Replacements in a minibinder against a passion fruit ethylene receptor

The target was the response regulatory domain of the ethylene receptor from Passiflora edulis.

Target sequence: KVLLMDDNGVSRMVTKGLLLHLGCDVTTVGSSEECIRVASQDHRVVFMDVGMPEGFEAAVRLHEKFTKRHERPLVVALTASTDRMTKENCMRVGMDGAILKPVSVDKMRSVLSDLL

Starting binder sequence: SNLTPEEEYEAFKKFAKKVVKEIVGELKTKKEFVQFIAILISVFEKADEYVEKVSKFTQKQLRIVASRLFFAVLMGYSKEELDKLIKELIEEFN

Here is the predicted structure of the unmutated complex.
């Protein structure tokens, strides 16, 4: 099971389609609040668009929700930039991986293969 | 399941068509279709030119373009094959 957080409806549909094609069971959310509410131990990976409001805070809140590490979903950032501030924020909140947009089947497959 | 390679390929293609129908079917406006296409072709240097050309198409034409491009992406078309496909679609509907 995979959870996708993206507040852009069209971008969300492209990313969802790529994940579905890779055989994932995909749930989508459009806000950080919905992401935290929906996330469960059944979600192995959460893809977060960190460009949306509170994107990095969502990762922090998600880690706070799952205090047992084995129940915590892996978190992958979808980012528009690899600048120093973005990299520092990903490290600070404990992201498990990152994908530089634009997303692709190959990028998604590579990240999933590396983490799972 | 003990599918032959040919049966596996046909199942894969059928699944890709199902995903395309589900995803593209969620798009409602010309703006959304154009944005979807723009994301799919964002890797091309000519992306802005292609987007400008397709933005003039009808919503029916845009649904066809979006569907065919997304199917090609899912089936693993190369960058060159995708470029050829978008050019052909633009010529077809102009």
């Amino acid at each position: 099971k995979v959870l996708l957080m993206d507040d852009n409806g069209v971008s969300r549909m492209v990313t969802k389609g790529l994940l579905l094609h890779l055989g994932c069971d995909v749930t989508t959310v459009g806000s950080s609040e919905e992401c935290i509410r929906v996330a469960s131990q059944d979600h192995r990976v959460v893809f977060m668009d960190v460009g949306m409001p509170e994107g990095f805070e969502a990762a922090v809140r998600l880690h706070e929700k799952f205090t047992k590490r084995h129940e915590r979903p892996l978190v992958v950032a979808l980012t528009a930039s690899t600048d120093r501030m973005t990299k520092e924020n990903c490290m600070r909140v404990g992201m498990d991986g990152a994908i530089l947009k634009p997303v692709s089947v190959d990028k998604m497959r590579s990240v999933l293969s590396d983490l799972l | 399941s003990n599918l032959t390679p040919e049966e596996e390929y046909e199942a894969f293609k059928k699944f890709a068509k199902k995903v395309v129908k589900e995803i593209v079917g969620e798009l409602k406006t010309k703006k959304e279709f154009v944005q979807f296409i723009a994301i799919l072709i964002s890797v091309f240097e000519k992306a802005d030119e292609y987007v400008e050309k397709v933005s003039k198409f009808t919503q029916k034409q845009l649904r066809i373009v979006a569907s065919r491009l997304f199917f090609a992406v899912l089936m693993g078309y190369s960058k060159e094959e995708l470029d050829k496909l978008i050019k052909e679609l633009i010529e077809e509907f102009n």

All structures and binding changes described here were computed by a predictive model, and none was measured.

1. The first mutant made two replacements, I23F+F36L, in the starting binder, which served as the baseline. I23, on the binder's first helix, lay against target M13, K16 and G17, while F36, on the second helix, covered target V10 and V14. Predicted affinity was far lower, and the model found no reliable placement for the binder. Both new residues were hydrophobic, so shape was the likelier problem: a ring may have crowded position 23, or leucine may have underfilled position 36.

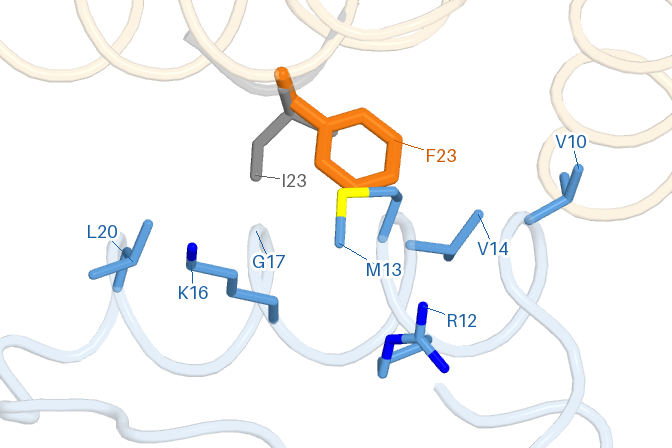
I23F overlaid on the baseline pose, with the old side chain in gray, the new one in orange, and target residues including M13, K16 and G17 in blue. The close-ups each come from a single predicted structure, whose polar contacts are dashed; the discussion ignores those that don't recur across predictions.

2. I23D+Q35M changed the same isoleucine along with Q35, which rested on target V10 from the second helix. The pair was predicted to destabilize the complex severely, leaving no trustworthy contacts to inspect. Burying a carboxylate against target M13 and G17 would probably cost more than the nearby K16 could repay, although the methionine was not tested separately.

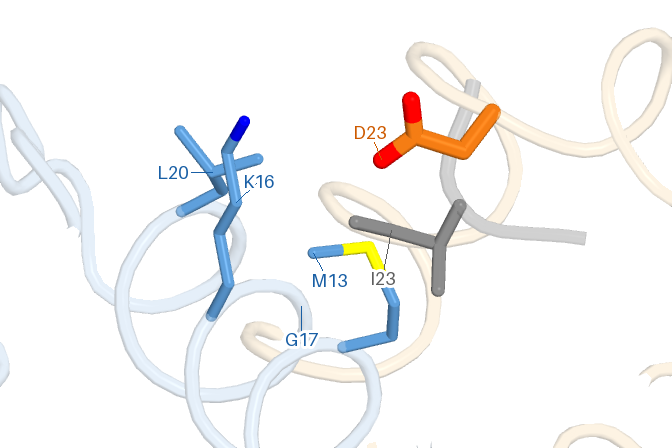
I23D superimposed on the baseline pose beside target M13, K16, G17 and L20.

3. In F15S+E22Q, both replacements fell on the first helix, where F15 leaned on target L20 and H21 and E22 only grazed target K16 and L20. Predicted affinity was much higher, and this mutant became the baseline. S15 formed hydrogen bonds to both the backbone and the side chain of target H21, while Q22 stayed peripheral. Binder A16 also gained a backbone hydrogen bond to that histidine, V19 came into contact with it, and L27 reached target M13. A small polar residue at 15 may have let the helix settle closer, though this pair alone could not assign the credit.

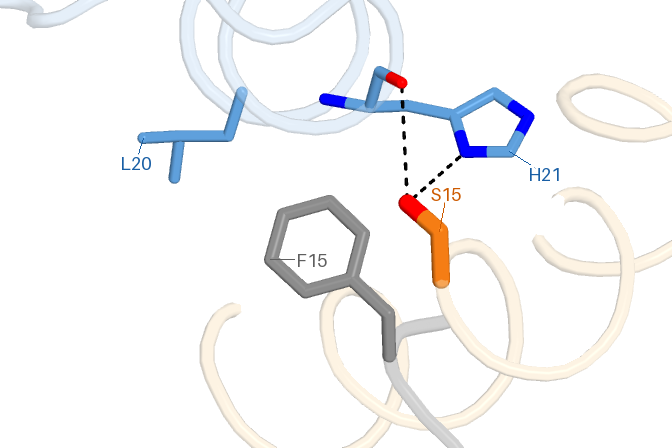
F15S next to target L20 and H21.

4. Q22R+F36S altered the glutamine at the edge of target L20 and the ring covering target V10 and V14. It was expected to hurt binding badly. No convincing complex was modelled, but loss of the ring was the more plausible cause, since serine offers little to a pair of valines.

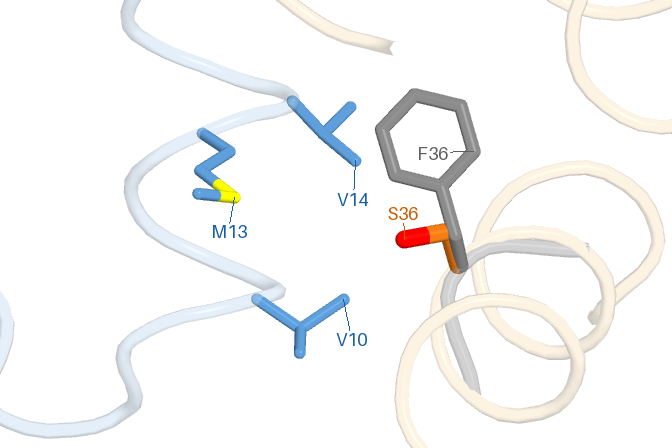
F36S laid onto the baseline pose near target V10, M13 and V14.

5. Q22M replaced only the glutamine that brushed target L20. The change was predicted to be neutral, and Q22 was kept. Methionine made the same glancing contact, suggesting that a flexible hydrophobic chain found little to bury at this edge.

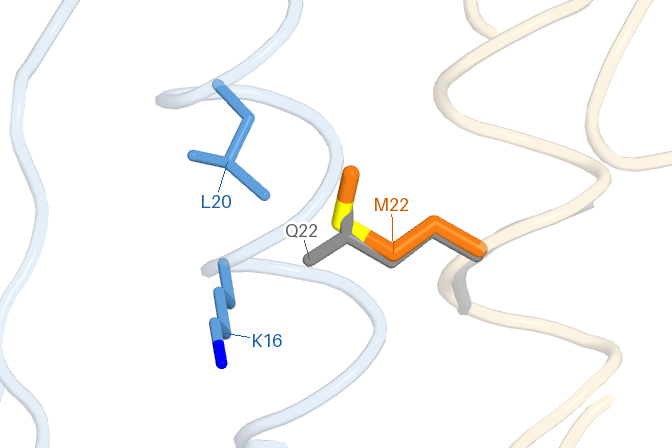
Q22M alongside target K16 and L20.

6. S15F+E26D put phenylalanine back in place of the serine bonded to target H21 and shortened the glutamate lying on target M13. The combination was predicted to be strongly deleterious, and the binder's position became uncertain. Phenylalanine could not supply the serine's side-chain hydrogen bonds, which probably mattered, but aspartate's shorter reach may also have contributed.

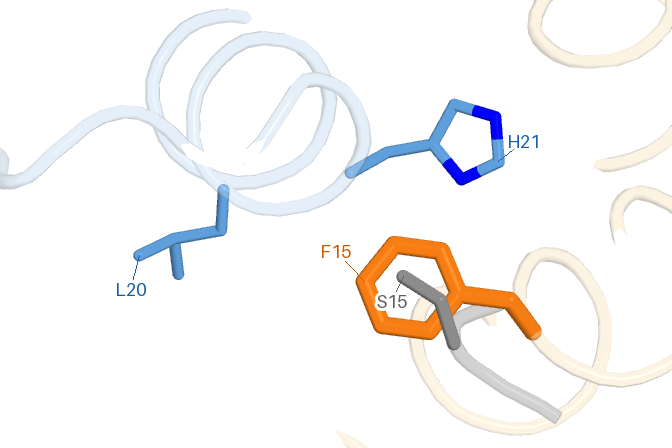
S15F with target L20 and H21.

7. G76E added a side chain in the loop after the fourth helix, where glycine had made no lasting contact with the target. It was predicted to stabilize the complex and was carried into the baseline. E76 lay against target V105 and formed a salt bridge with target R109. These gains apparently outweighed both the nearby negative charge of target D106 and the loss of the hydrogen bond from binder A16 to target H21. Glutamate suits such a site because its methylene groups can meet a valine while its tip pairs with an arginine.

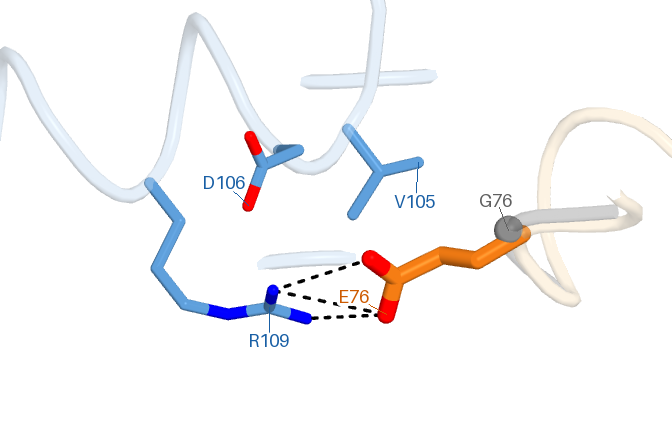
G76E and target V105, D106 and R109.

8. I23T+S42W+V43Y changed the isoleucine over target M13, K16 and G17, plus two loop residues near target P102, which S42 skimmed and V43 contacted. Predicted affinity was about the same, so the baseline stood. T23 retained only target M13, whereas W42 met target K101 and P102, and Y43 stayed on the proline. New aromatic contact in the loop may have offset a loss at 23, but the effects were not separated.

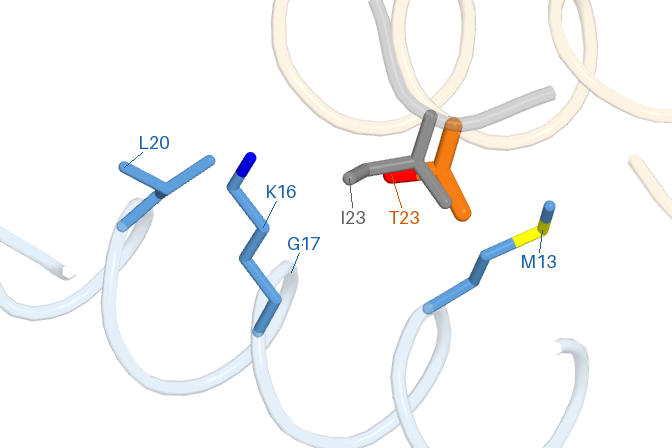
I23T facing target M13, K16, G17 and L20.

9. Q22E restored the original glutamate where glutamine had been just within reach of target K16 and L20. The predicted effect was neutral, and the baseline kept Q22. Glutamate was equally peripheral, although binder L27 lost contact with target M13. This indifference pointed to F15S as the main source of the gain in the third mutant.

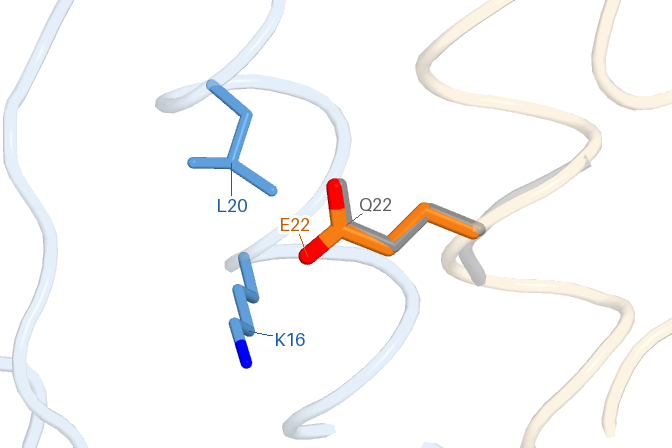
Q22E near target K16 and L20.

10. A16L+L74H approached target H21 from two helices. Binder A16 scarcely reached it, while L74, on the fourth helix, contacted target L18 and H21 and made a backbone hydrogen bond to the histidine. Predicted affinity fell sharply, with no dependable docking. Leucine at 16 may have crowded this corner, or the more polar histidine at 74 may have been a poor partner for target L18.

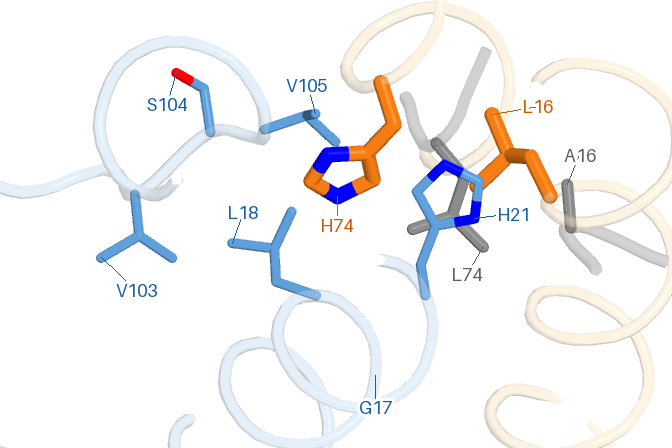
A16L+L74H among target residues including L18, H21 and V105.

11. F12A+E26Q+L40N replaced a ring resting on target H21, a glutamate marginally touching target M13 and K16, and a second-helix leucine against target V14. Together they were predicted to be beneficial, and all three entered the baseline. Q26 settled on target M13, while A12 and N40 kept only faint contact with their predecessors' partners. Binder S15 regained a hydrogen bond to the backbone of target H21, and F70 picked up target L18. Removing bulk may have improved the seating of these other residues, but no single replacement could be credited.

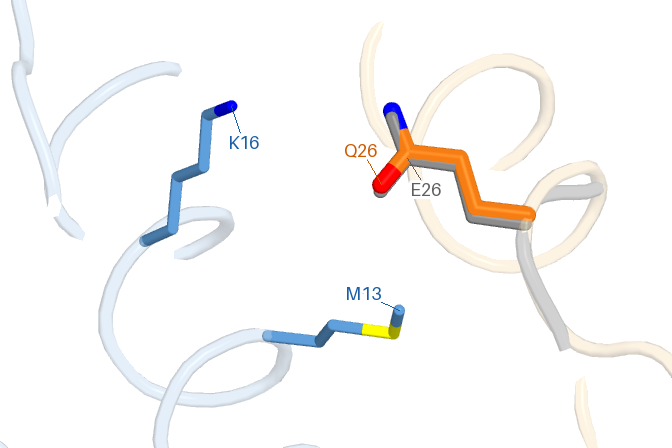
E26Q beside target M13 and K16.

12. A16S+V19D+L27Y changed the alanine bordering target H21, the valine spanning target G17, L20 and H21, and the loop leucine on target M13. The mutant was predicted to destabilize the complex greatly and gave no well-defined binding mode. V19D was the leading suspect, because it put a charge where a nonpolar side chain had fitted closely against the target helix.

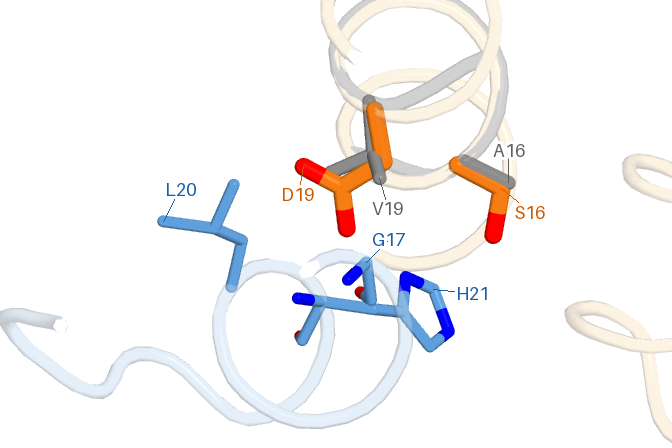
A16S+V19D overlaid on the baseline pose with target G17, L20 and H21.

13. V19N+I23V altered the two first-helix residues that met over target G17, with V19 extending to target L20 and H21 and I23 to target M13 and K16. Predicted affinity was far lower. N19 held only L20, V23 held only M13, and binder S15 lost its hydrogen bonds to target H21. Glycine leaves a hollow on a helix surface, and failing to fill it probably loosened the neighboring polar contacts too.

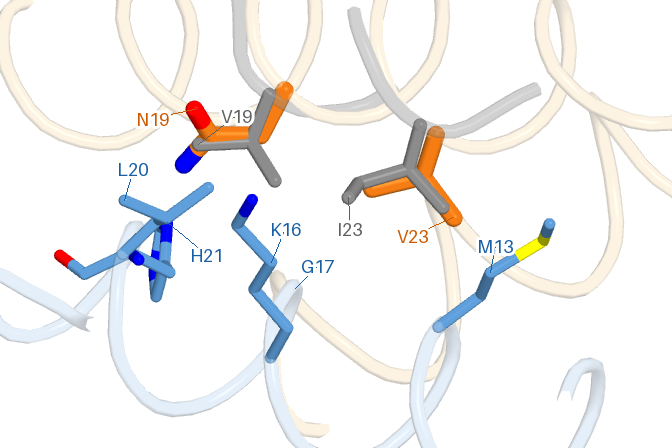
V19N+I23V opposite target M13, K16, G17, L20 and H21.

14. In L27F+Q35R+I39V, the outgoing leucine touched target M13, the glutamine touched target V10, and the second-helix isoleucine spanned target V10, S11 and V14. The set was expected to hurt binding substantially. F27 and R35 kept the old partners, but V39 reached only V14. Binder E32 also left target V10, and S15 lost its bond to the backbone of target H21. Shortening residue 39 offered the most direct explanation, although either larger residue could have shifted the binder.

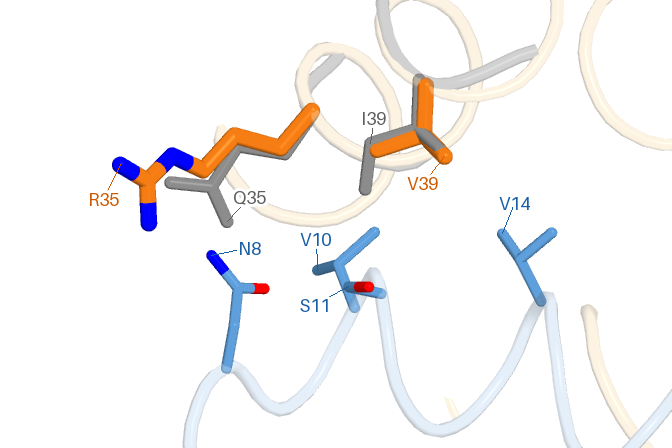
Q35R+I39V with target N8, V10, S11 and V14.

15. I23V+F70V shortened the isoleucine on target M13, K16 and G17 and removed the fourth-helix ring that covered target V14, G17 and L18. This was predicted to be highly deleterious, and the model could not place the binder with confidence. Both valines were probably too short to fill the space around target G17, though their separate costs remained unknown.

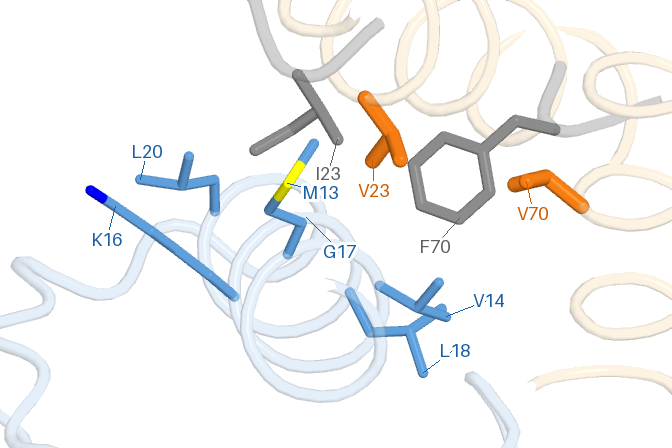
I23V+F70V around target residues including M13, V14, G17 and L18.

16. F36S, now on its own, removed the ring from target V10 and V14. Predicted affinity dropped steeply. Serine hardly reached either valine, and the losses spread: binder I23 left target K16, L27 left target M13, and S15 lost its bond to the backbone of target H21. This isolated the importance of F36, whose bulk appeared to support the seating of the first helix as well as its own patch.

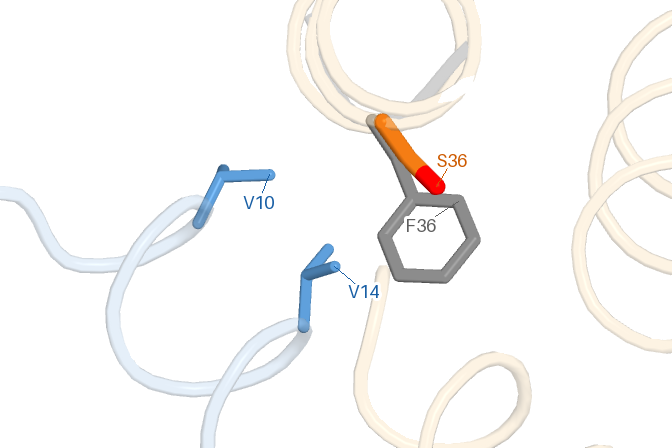
F36S facing target V10 and V14.

17. Q22F put a ring where glutamine had lightly touched target L20. It was predicted to destabilize the complex. F22 did make fuller contact with the leucine, but binder L27 lost target M13 and S15 lost its bond to the backbone of target H21. Since methionine and glutamate had been tolerated here, the rigid bulk of the ring probably gained a local contact at the expense of the wider fit.

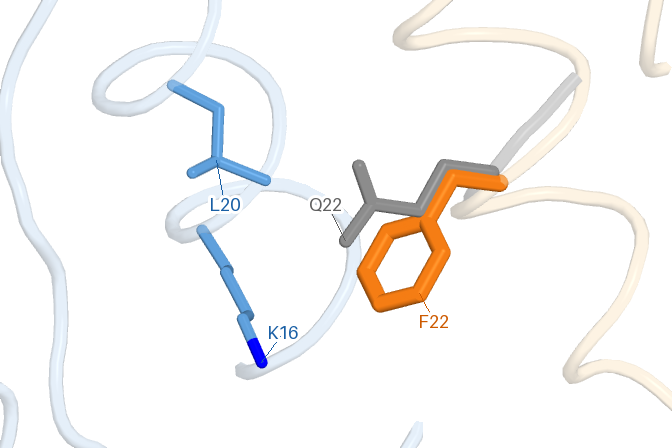
Q22F next to target K16 and L20.

18. S15L+V19T+S42Y replaced the serine bonded to target H21, the valine across target G17, L20 and H21, and the loop serine at the fringe of target P102. Predicted affinity was lower, and the baseline was retained. L15 touched H21 without hydrogen bonding, T19 kept only G17, and binder Y42 and V43 both met P102. The added loop contact apparently could not make up for the losses along the first helix.

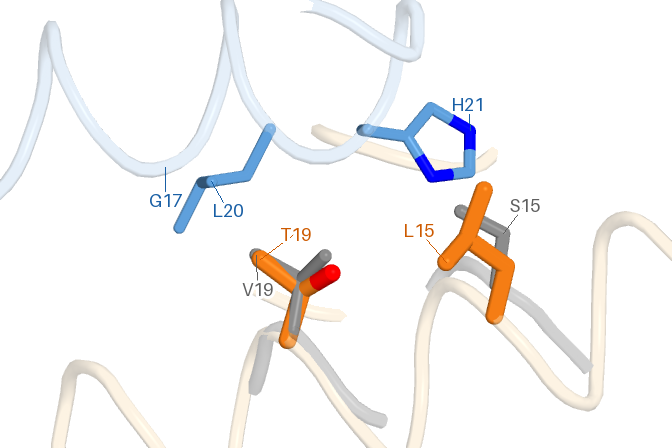
S15L+V19T beside target G17, L20 and H21.

The best design was the eleventh mutant, which carried F12A+F15S+E22Q+E26Q+L40N+G76E relative to the start. Its predicted affinity was far higher than the starting binder's, and its interface was modelled with confidence.

Final binder sequence: SNLTPEEEYEAAKKSAKKVVKQIVGQLKTKKEFVQFIAINISVFEKADEYVEKVSKFTQKQLRIVASRLFFAVLMEYSKEELDKLIKELIEEFN

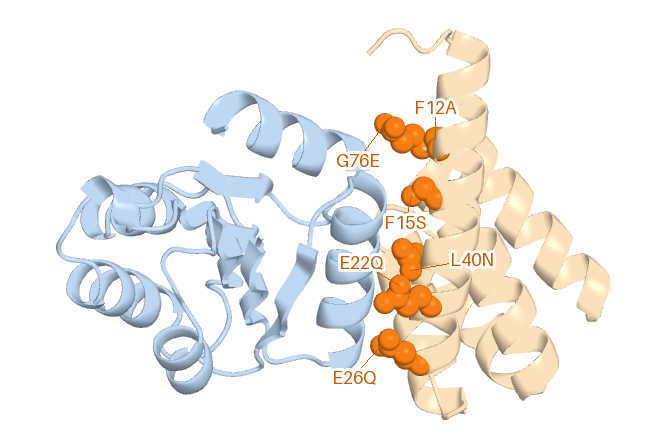
The whole final complex, with the target in pale blue, the binder in pale orange, and side chains that differ from the start as orange spheres.

Overall, the predictions favored a closely fitted hydrophobic surface along the target helix from V10 to H21. Binder V19, I23 and F70 surrounded target G17, F36 and I39 covered target V10 and V14, and L74 met target L18 and H21. These positions appeared to want branched aliphatic side chains, with aromatic rings at 36 and 70, although only F36 was tested alone. Around them, binder Q26 and L27 lay on target M13, and E32 and Q35 on target V10.

The favored polar contacts were a small hydrogen-bonding residue at binder position 15, facing target H21, and a glutamate at 76, reaching target R109. Position 22 accepted glutamine, glutamate or methionine, and large hydrophobic residues were dispensable at 12 and 40, at least in combination with Q26. The predictions argued against serine at 36 and phenylalanine at 22. Less directly, through combined replacements, they also disfavored negative charge at 19 or 23, shorter side chains in the hydrophobic center, and bulky nonpolar residues at 15. Extra contact at the rim brought no predicted gain when the central contacts were eroded along with it.